User: How does a nanobody grip a site made of strand edges and loops, where exposed backbone needs hydrogen bonds and nearby nonpolar side chains need cover? The target is a bacterial KTSC domain-containing protein.

Target sequence: MNHHPVKSSRIASVGYDETSSTLEIRFHRTGTLQYLGVPSRIFRDFLVVVSKGRFYDGVIKGKFPEQKPNSR

Starting nanobody: EVQLVESGGGLVQPGGSLRLSCAASGFSISDGSISWVRQAPGKGLEWIGRIDEGGFIEYNPSLKSLVTISRDNSKNTLYLQMNSLRAEDTATYYCATNREPDGDGSKTYWGQGTTVTVSS

Expert: It has to supply both kinds of chemistry at the right spacing. Every structure and outcome here is computed, and none comes from an assay. Numbering runs sequentially along each chain, without an antibody scheme. Mutations are always in the binder, and each candidate is built on the baseline, the best design so far.

User: In CDR2, E53 has no steady target contact and E58 grazes target P39. True or false: E53Q with E58L would cost predicted binding.

Expert: False; predicted binding is about the same, and the baseline stays. Q53 remains out of contact and L58 still grazes target P39, suggesting that these two negative charges matter little here.

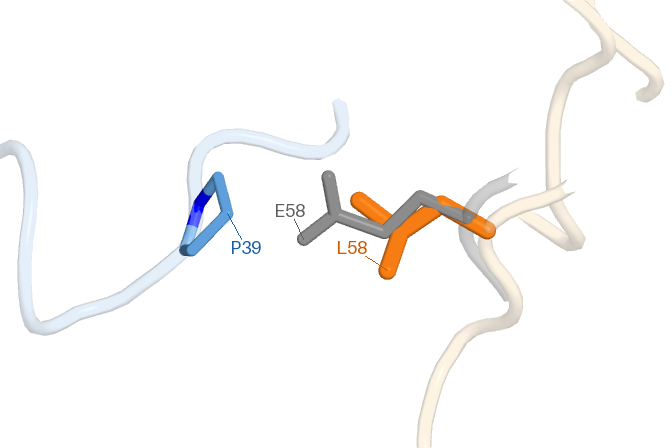
E58L beside target P39, with the old side chain gray, the new one orange and target residues blue. In every panel, a dashed line is a polar contact in that particular model; the text follows the consensus of the predictions, so the two can differ.

User: In CDR3, N98 touches target G62 and hydrogen-bonds to the target's F64 backbone, while S106 hydrogen-bonds to target E66. I only have budget for predicted improvements. Does N98L with S106K qualify?

Expert: It qualifies; predicted binding rises greatly, and this becomes the baseline. L98 lies against target K63, F64 and P65, and K106 against target G62. Elsewhere, binder W47 gains a backbone-to-backbone hydrogen bond with target S20, and binder L45 and W110 reach target R72 and Q67, respectively. Binder R50 loses contact with target F64, as do binder A96 and W110 with target P65. Leucine plausibly suits this loop's nonpolar surface, but neither mutation can be credited alone.

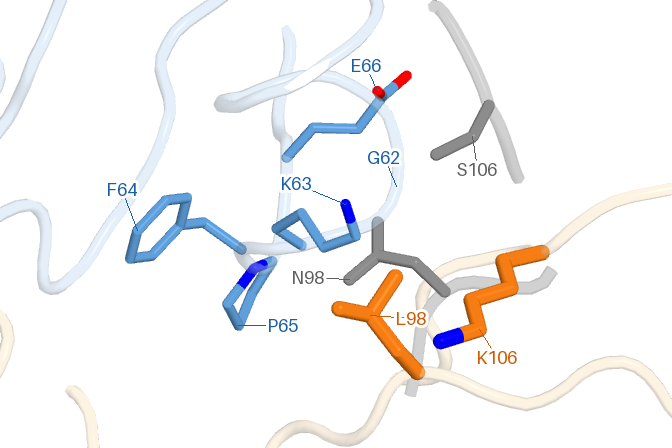
N98L and S106K with target residues G62 through E66.

User: K106 rests on target G62, while T108 touches target P65 and hydrogen-bonds to the target's E66 backbone. Any predicted binding penalty from K106N with T108R?

Expert: Yes, a large predicted penalty, so the baseline stands. No reliable pose emerges. Arginine may be too long for the space where threonine reaches the backbone.

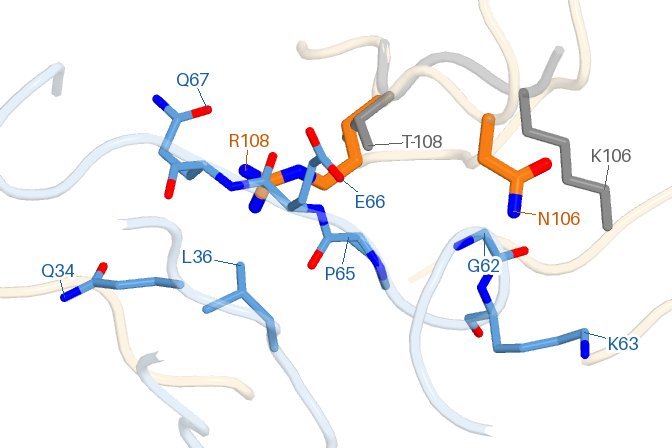
T108R and K106N, overlaid on the baseline pose, near target G62, P65 and E66.

User: S35 in CDR1 brushes target P65, and L98 covers target K63, F64 and P65. True or false: S35Y with L98Y would weaken modelled binding.

Expert: True, much of the modelled binding is lost, and the pair is dropped. The binder cannot be placed confidently; two aromatic rings may crowd the target loop.

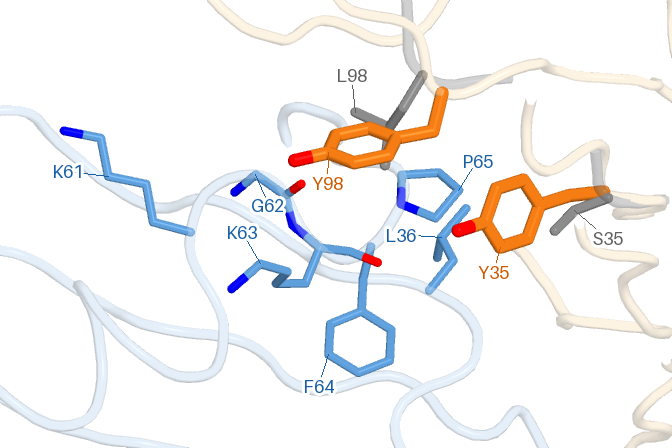
L98Y and S35Y, overlaid on the baseline pose, near target K63, F64 and P65.

User: E58 skims target P39, and L98 sits against target K63 through P65. Does E58I with L98Q earn a place in my budget?

Expert: It doesn't; predicted binding falls steeply, with no dependable pose. Glutamine puts a polar amide where leucine offers hydrocarbon, a possible cause that this pair cannot isolate.

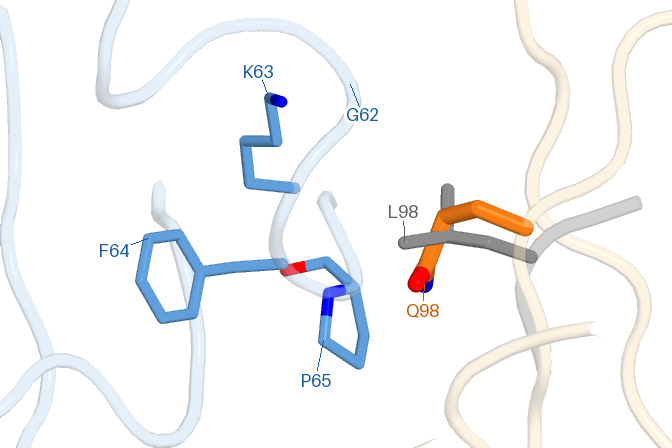
L98Q with target residues G62 through P65.

User: R50 in CDR2 hydrogen-bonds to the target's G37 backbone, and E58 just reaches target P39. Any penalty from R50T with E58G?

Expert: Yes, a heavy one in computed binding, so neither is kept. The pose is uncertain. Threonine is probably too short for arginine's hydrogen bond, and glycine may loosen the binder's backbone.

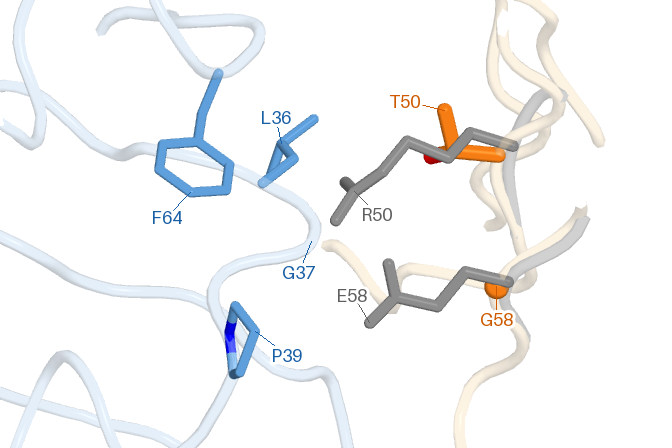
R50T and E58G near target G37, P39 and F64.

User: L98 and T108 both touch target P65, and T108 also bonds to the target's E66 backbone. True or false: L98W with T108Y would cost predicted binding.

Expert: True, the predicted loss is large, and the baseline holds. No convincing complex forms, perhaps because both rings are too bulky to fit around one proline.

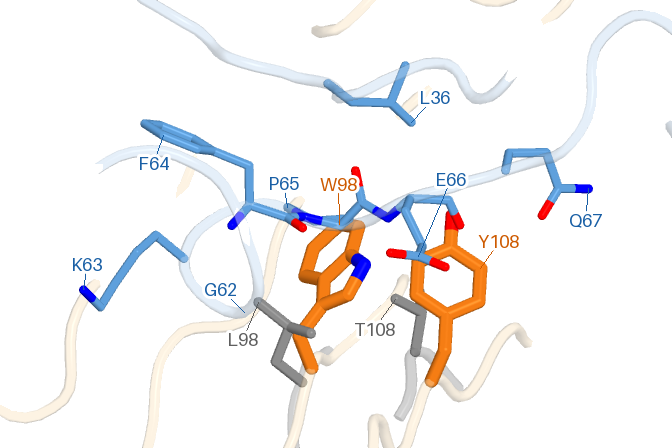
L98W and T108Y, overlaid on the baseline pose, near target K63 through E66.

User: E58 lightly touches target P39, and R99 in CDR3 has no lasting target contact. Does E58S with R99L qualify as an improvement?

Expert: It qualifies; predicted binding goes up, and both mutations join the baseline. Neither S58 nor L99 contacts the target steadily, so the contacts don't explain the gain.

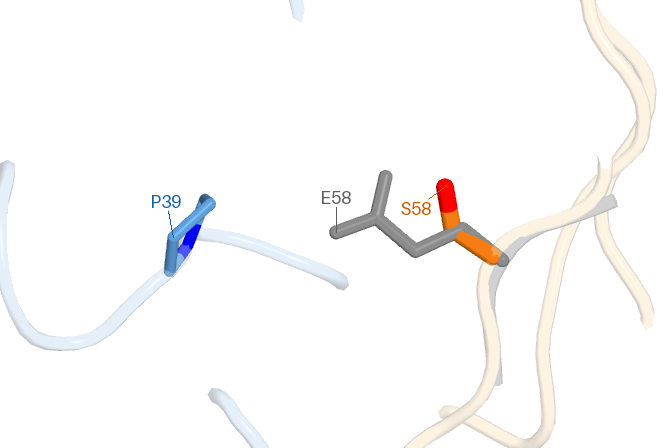
E58S with target P39.

User: L98 covers target K63 through P65, and T108 meets target P65 and E66. Any penalty from L98N with T108S?

Expert: Yes, a large predicted penalty, and the candidate is set aside. It has no trustworthy pose. Both mutations remove nonpolar surface, which may leave target P65 poorly covered.

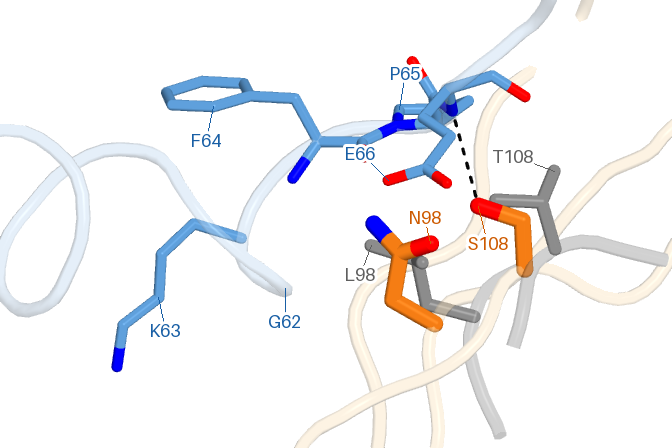
L98N and T108S with target residues G62 through E66.

User: K106 touches target G62, and T108 touches target P65 and E66. True or false: K106S with T108M would reduce computed binding.

Expert: True, computed binding drops sharply, so both are discarded. The binder's placement is unresolved. Methionine lacks threonine's hydroxyl and serine lacks lysine's reach; either could matter.

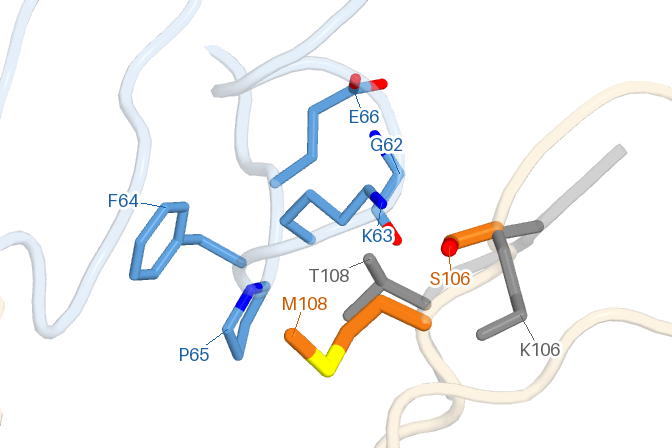
T108M and K106S, overlaid on the baseline pose, near target G62, P65 and E66.

User: L98 lies along target K63 through P65, while T108 touches target P65 and bonds to target E66. Is L98S with T108V worth my budget?

Expert: It isn't; predicted binding is far lower. S98 hydrogen-bonds to the target's G62 backbone and touches target K63, while V108 contacts target G62 and P65 but loses the E66 bond. Despite some new contacts elsewhere, binder W47 and N60 lose their hydrogen bonds to target S20 and T19. Valine has threonine's shape without its hydroxyl, so that missing bond and serine's smaller surface may both contribute.

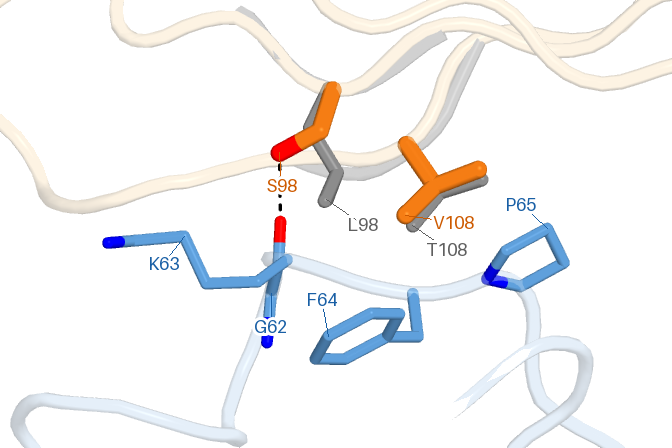
L98S and T108V near target G62 through P65, with the old binder overlaid on the new pose.

User: In the current baseline, R50 bonds to the target's G37 backbone and also leans on target F64. T108 meets target P65 and E66. Any penalty from R50H with T108V?

Expert: Yes, a severe one is predicted, and the baseline is unchanged. No pose is reliable, but both side-chain bonds to the target backbone are plausibly lost.

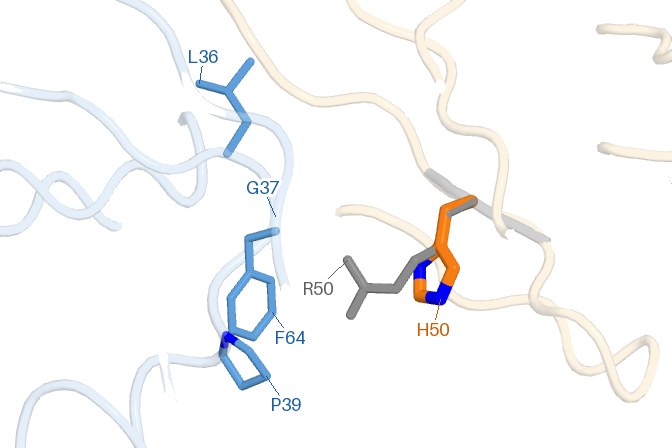
R50H, overlaid on the baseline pose, near target G37 and F64.

User: Starting from those same R50 and T108 contacts, true or false: R50Y with T108Y would cost predicted binding.

Expert: True, predicted binding falls a long way, and neither is adopted. The complex is poorly defined. Tyrosine can donate a hydrogen bond, but its ring probably holds the hydroxyl in an unsuitable place.

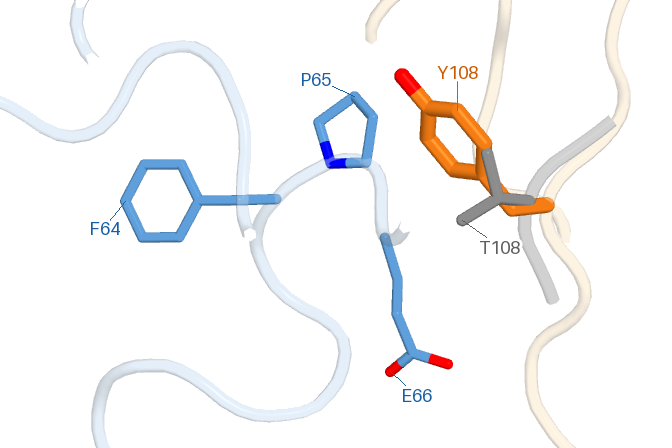
T108Y, overlaid on the baseline pose, near target F64, P65 and E66.

User: Neither D52 in CDR2 nor G103 in CDR3 contacts the target steadily in the baseline. Does D52E with G103P make the budget?

Expert: It doesn't; modelled binding goes far down. The new residues make no steady contact either, so contacts offer no explanation. Proline might restrict a CDR3 shape that glycine allows.

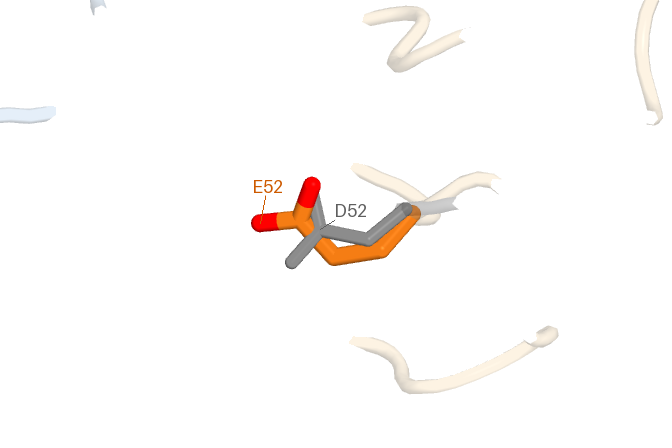
D52E, with no target residue close enough to be drawn.

User: K106 leans on target G62, and T108 on target P65 while bonding to target E66. Any penalty from K106T with T108L?

Expert: Yes, a large computed penalty, so the baseline remains. There is no credible pose to inspect. Leucine cannot replace the hydroxyl's bond, and the shorter T106 may fall short of target G62.

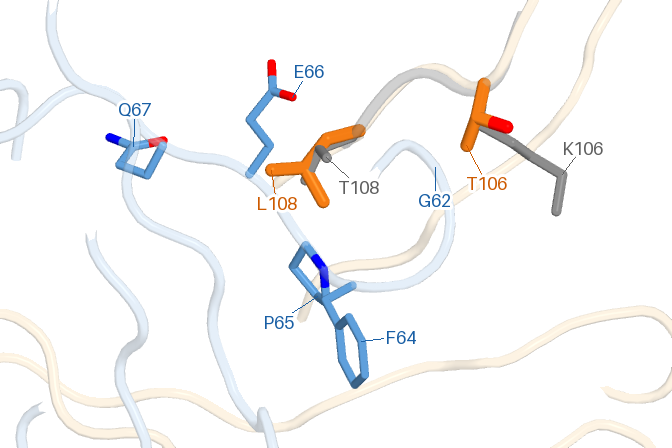
T108L and K106T, overlaid on the baseline pose, near target G62, P65 and E66.

User: S35 grazes target P65, and R50 engages target G37 and F64. True or false: S35L with R50W would weaken predicted binding.

Expert: True, predicted binding is much weaker, and the pair is rejected. No clear pose appears; added bulk and the loss of arginine's flexible hydrogen-bond donor are possible reasons.

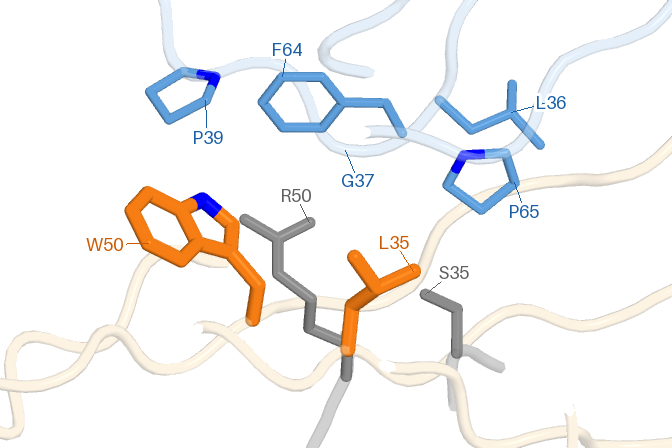
R50W and S35L near target G37, F64 and P65.

User: L98 contacts target K63 through P65, and T108 contacts target P65 and E66. Does L98S with T108M qualify for the budget?

Expert: It doesn't; predicted binding goes down. S98 bonds to the target's G62 backbone and touches target K63, while M108 spreads over target G62 through P65 without the E66 bond. The pose shifts, moving binder V37 from target L36 to P65 and taking binder Q39 and L45 off target R72. The loss is smaller than for L98S with T108V, so methionine may replace some of the cover that leucine provides.

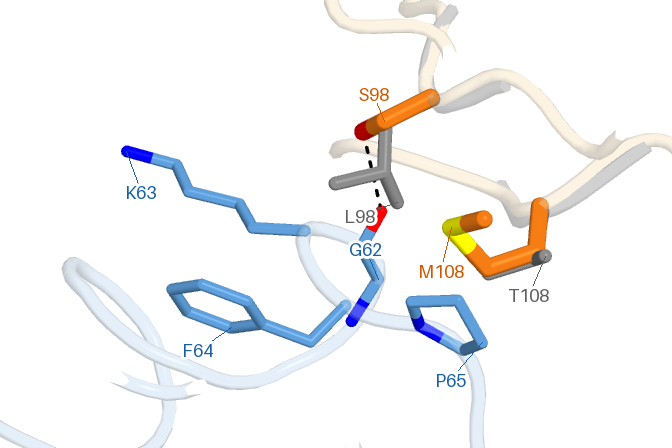
T108M and L98S near target G62 through P65, with the old binder overlaid on the new pose.

User: S35 only brushes target P65, whereas T108 rests on it and bonds to target E66. Any penalty from S35K with T108S?

Expert: Yes, a large predicted penalty, and neither is carried forward. The pose is in doubt. Lysine may bury an unpaired charge, while serine keeps a hydroxyl but gives up threonine's methyl group.

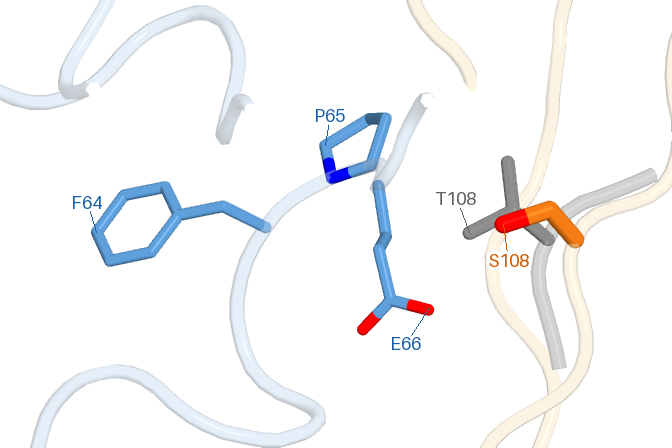
T108S, overlaid on the baseline pose, near target F64, P65 and E66.

User: Which design comes out best overall?

Expert: The one carrying E58S, N98L, R99L and S106K. It is predicted to bind far better than the start, with moderate confidence in its modelled interface.

Final sequence: EVQLVESGGGLVQPGGSLRLSCAASGFSISDGSISWVRQAPGKGLEWIGRIDEGGFISYNPSLKSLVTISRDNSKNTLYLQMNSLRAEDTATYYCATLLEPDGDGKKTYWGQGTTVTVSS

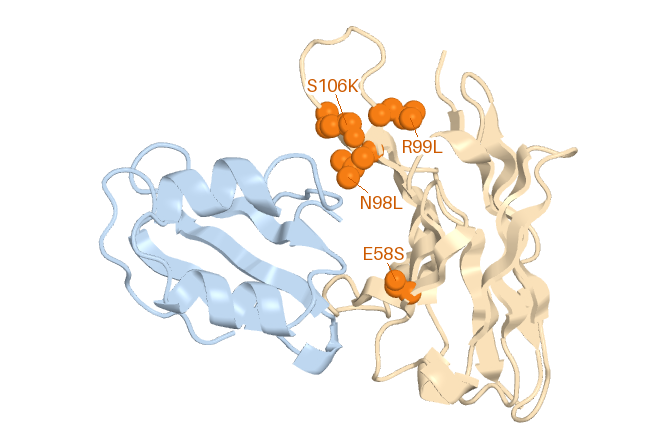
The final complex, with the target pale blue, the binder pale orange and side chains that differ from the start as orange spheres.

User: What does this target want from a binder?

Expert: The predictions favor nonpolar cover of modest size, flanked by hydrogen bonds to the target backbone. In CDR3, that means leucine at 98 against target K63, F64 and P65, threonine at 108 touching target P65 and bonding to target E66, and lysine at 106 against target G62. At binder position 50 they favor arginine, long enough to reach both target G37 and F64.

The framework carries much of the rest. Binder V37, L45, W47 and W110 surround target L36 with nonpolar side chains, while binder W47, N60 and Q39 hydrogen-bond to the backbone of target S20, T19 and R72, respectively.

The predictions disfavor polar or aromatic residues at binder position 98, replacements for R50, K106 or T108, larger residues at 35, and proline at 103. Because every mutation comes paired with another, these preferences for single positions remain inferences.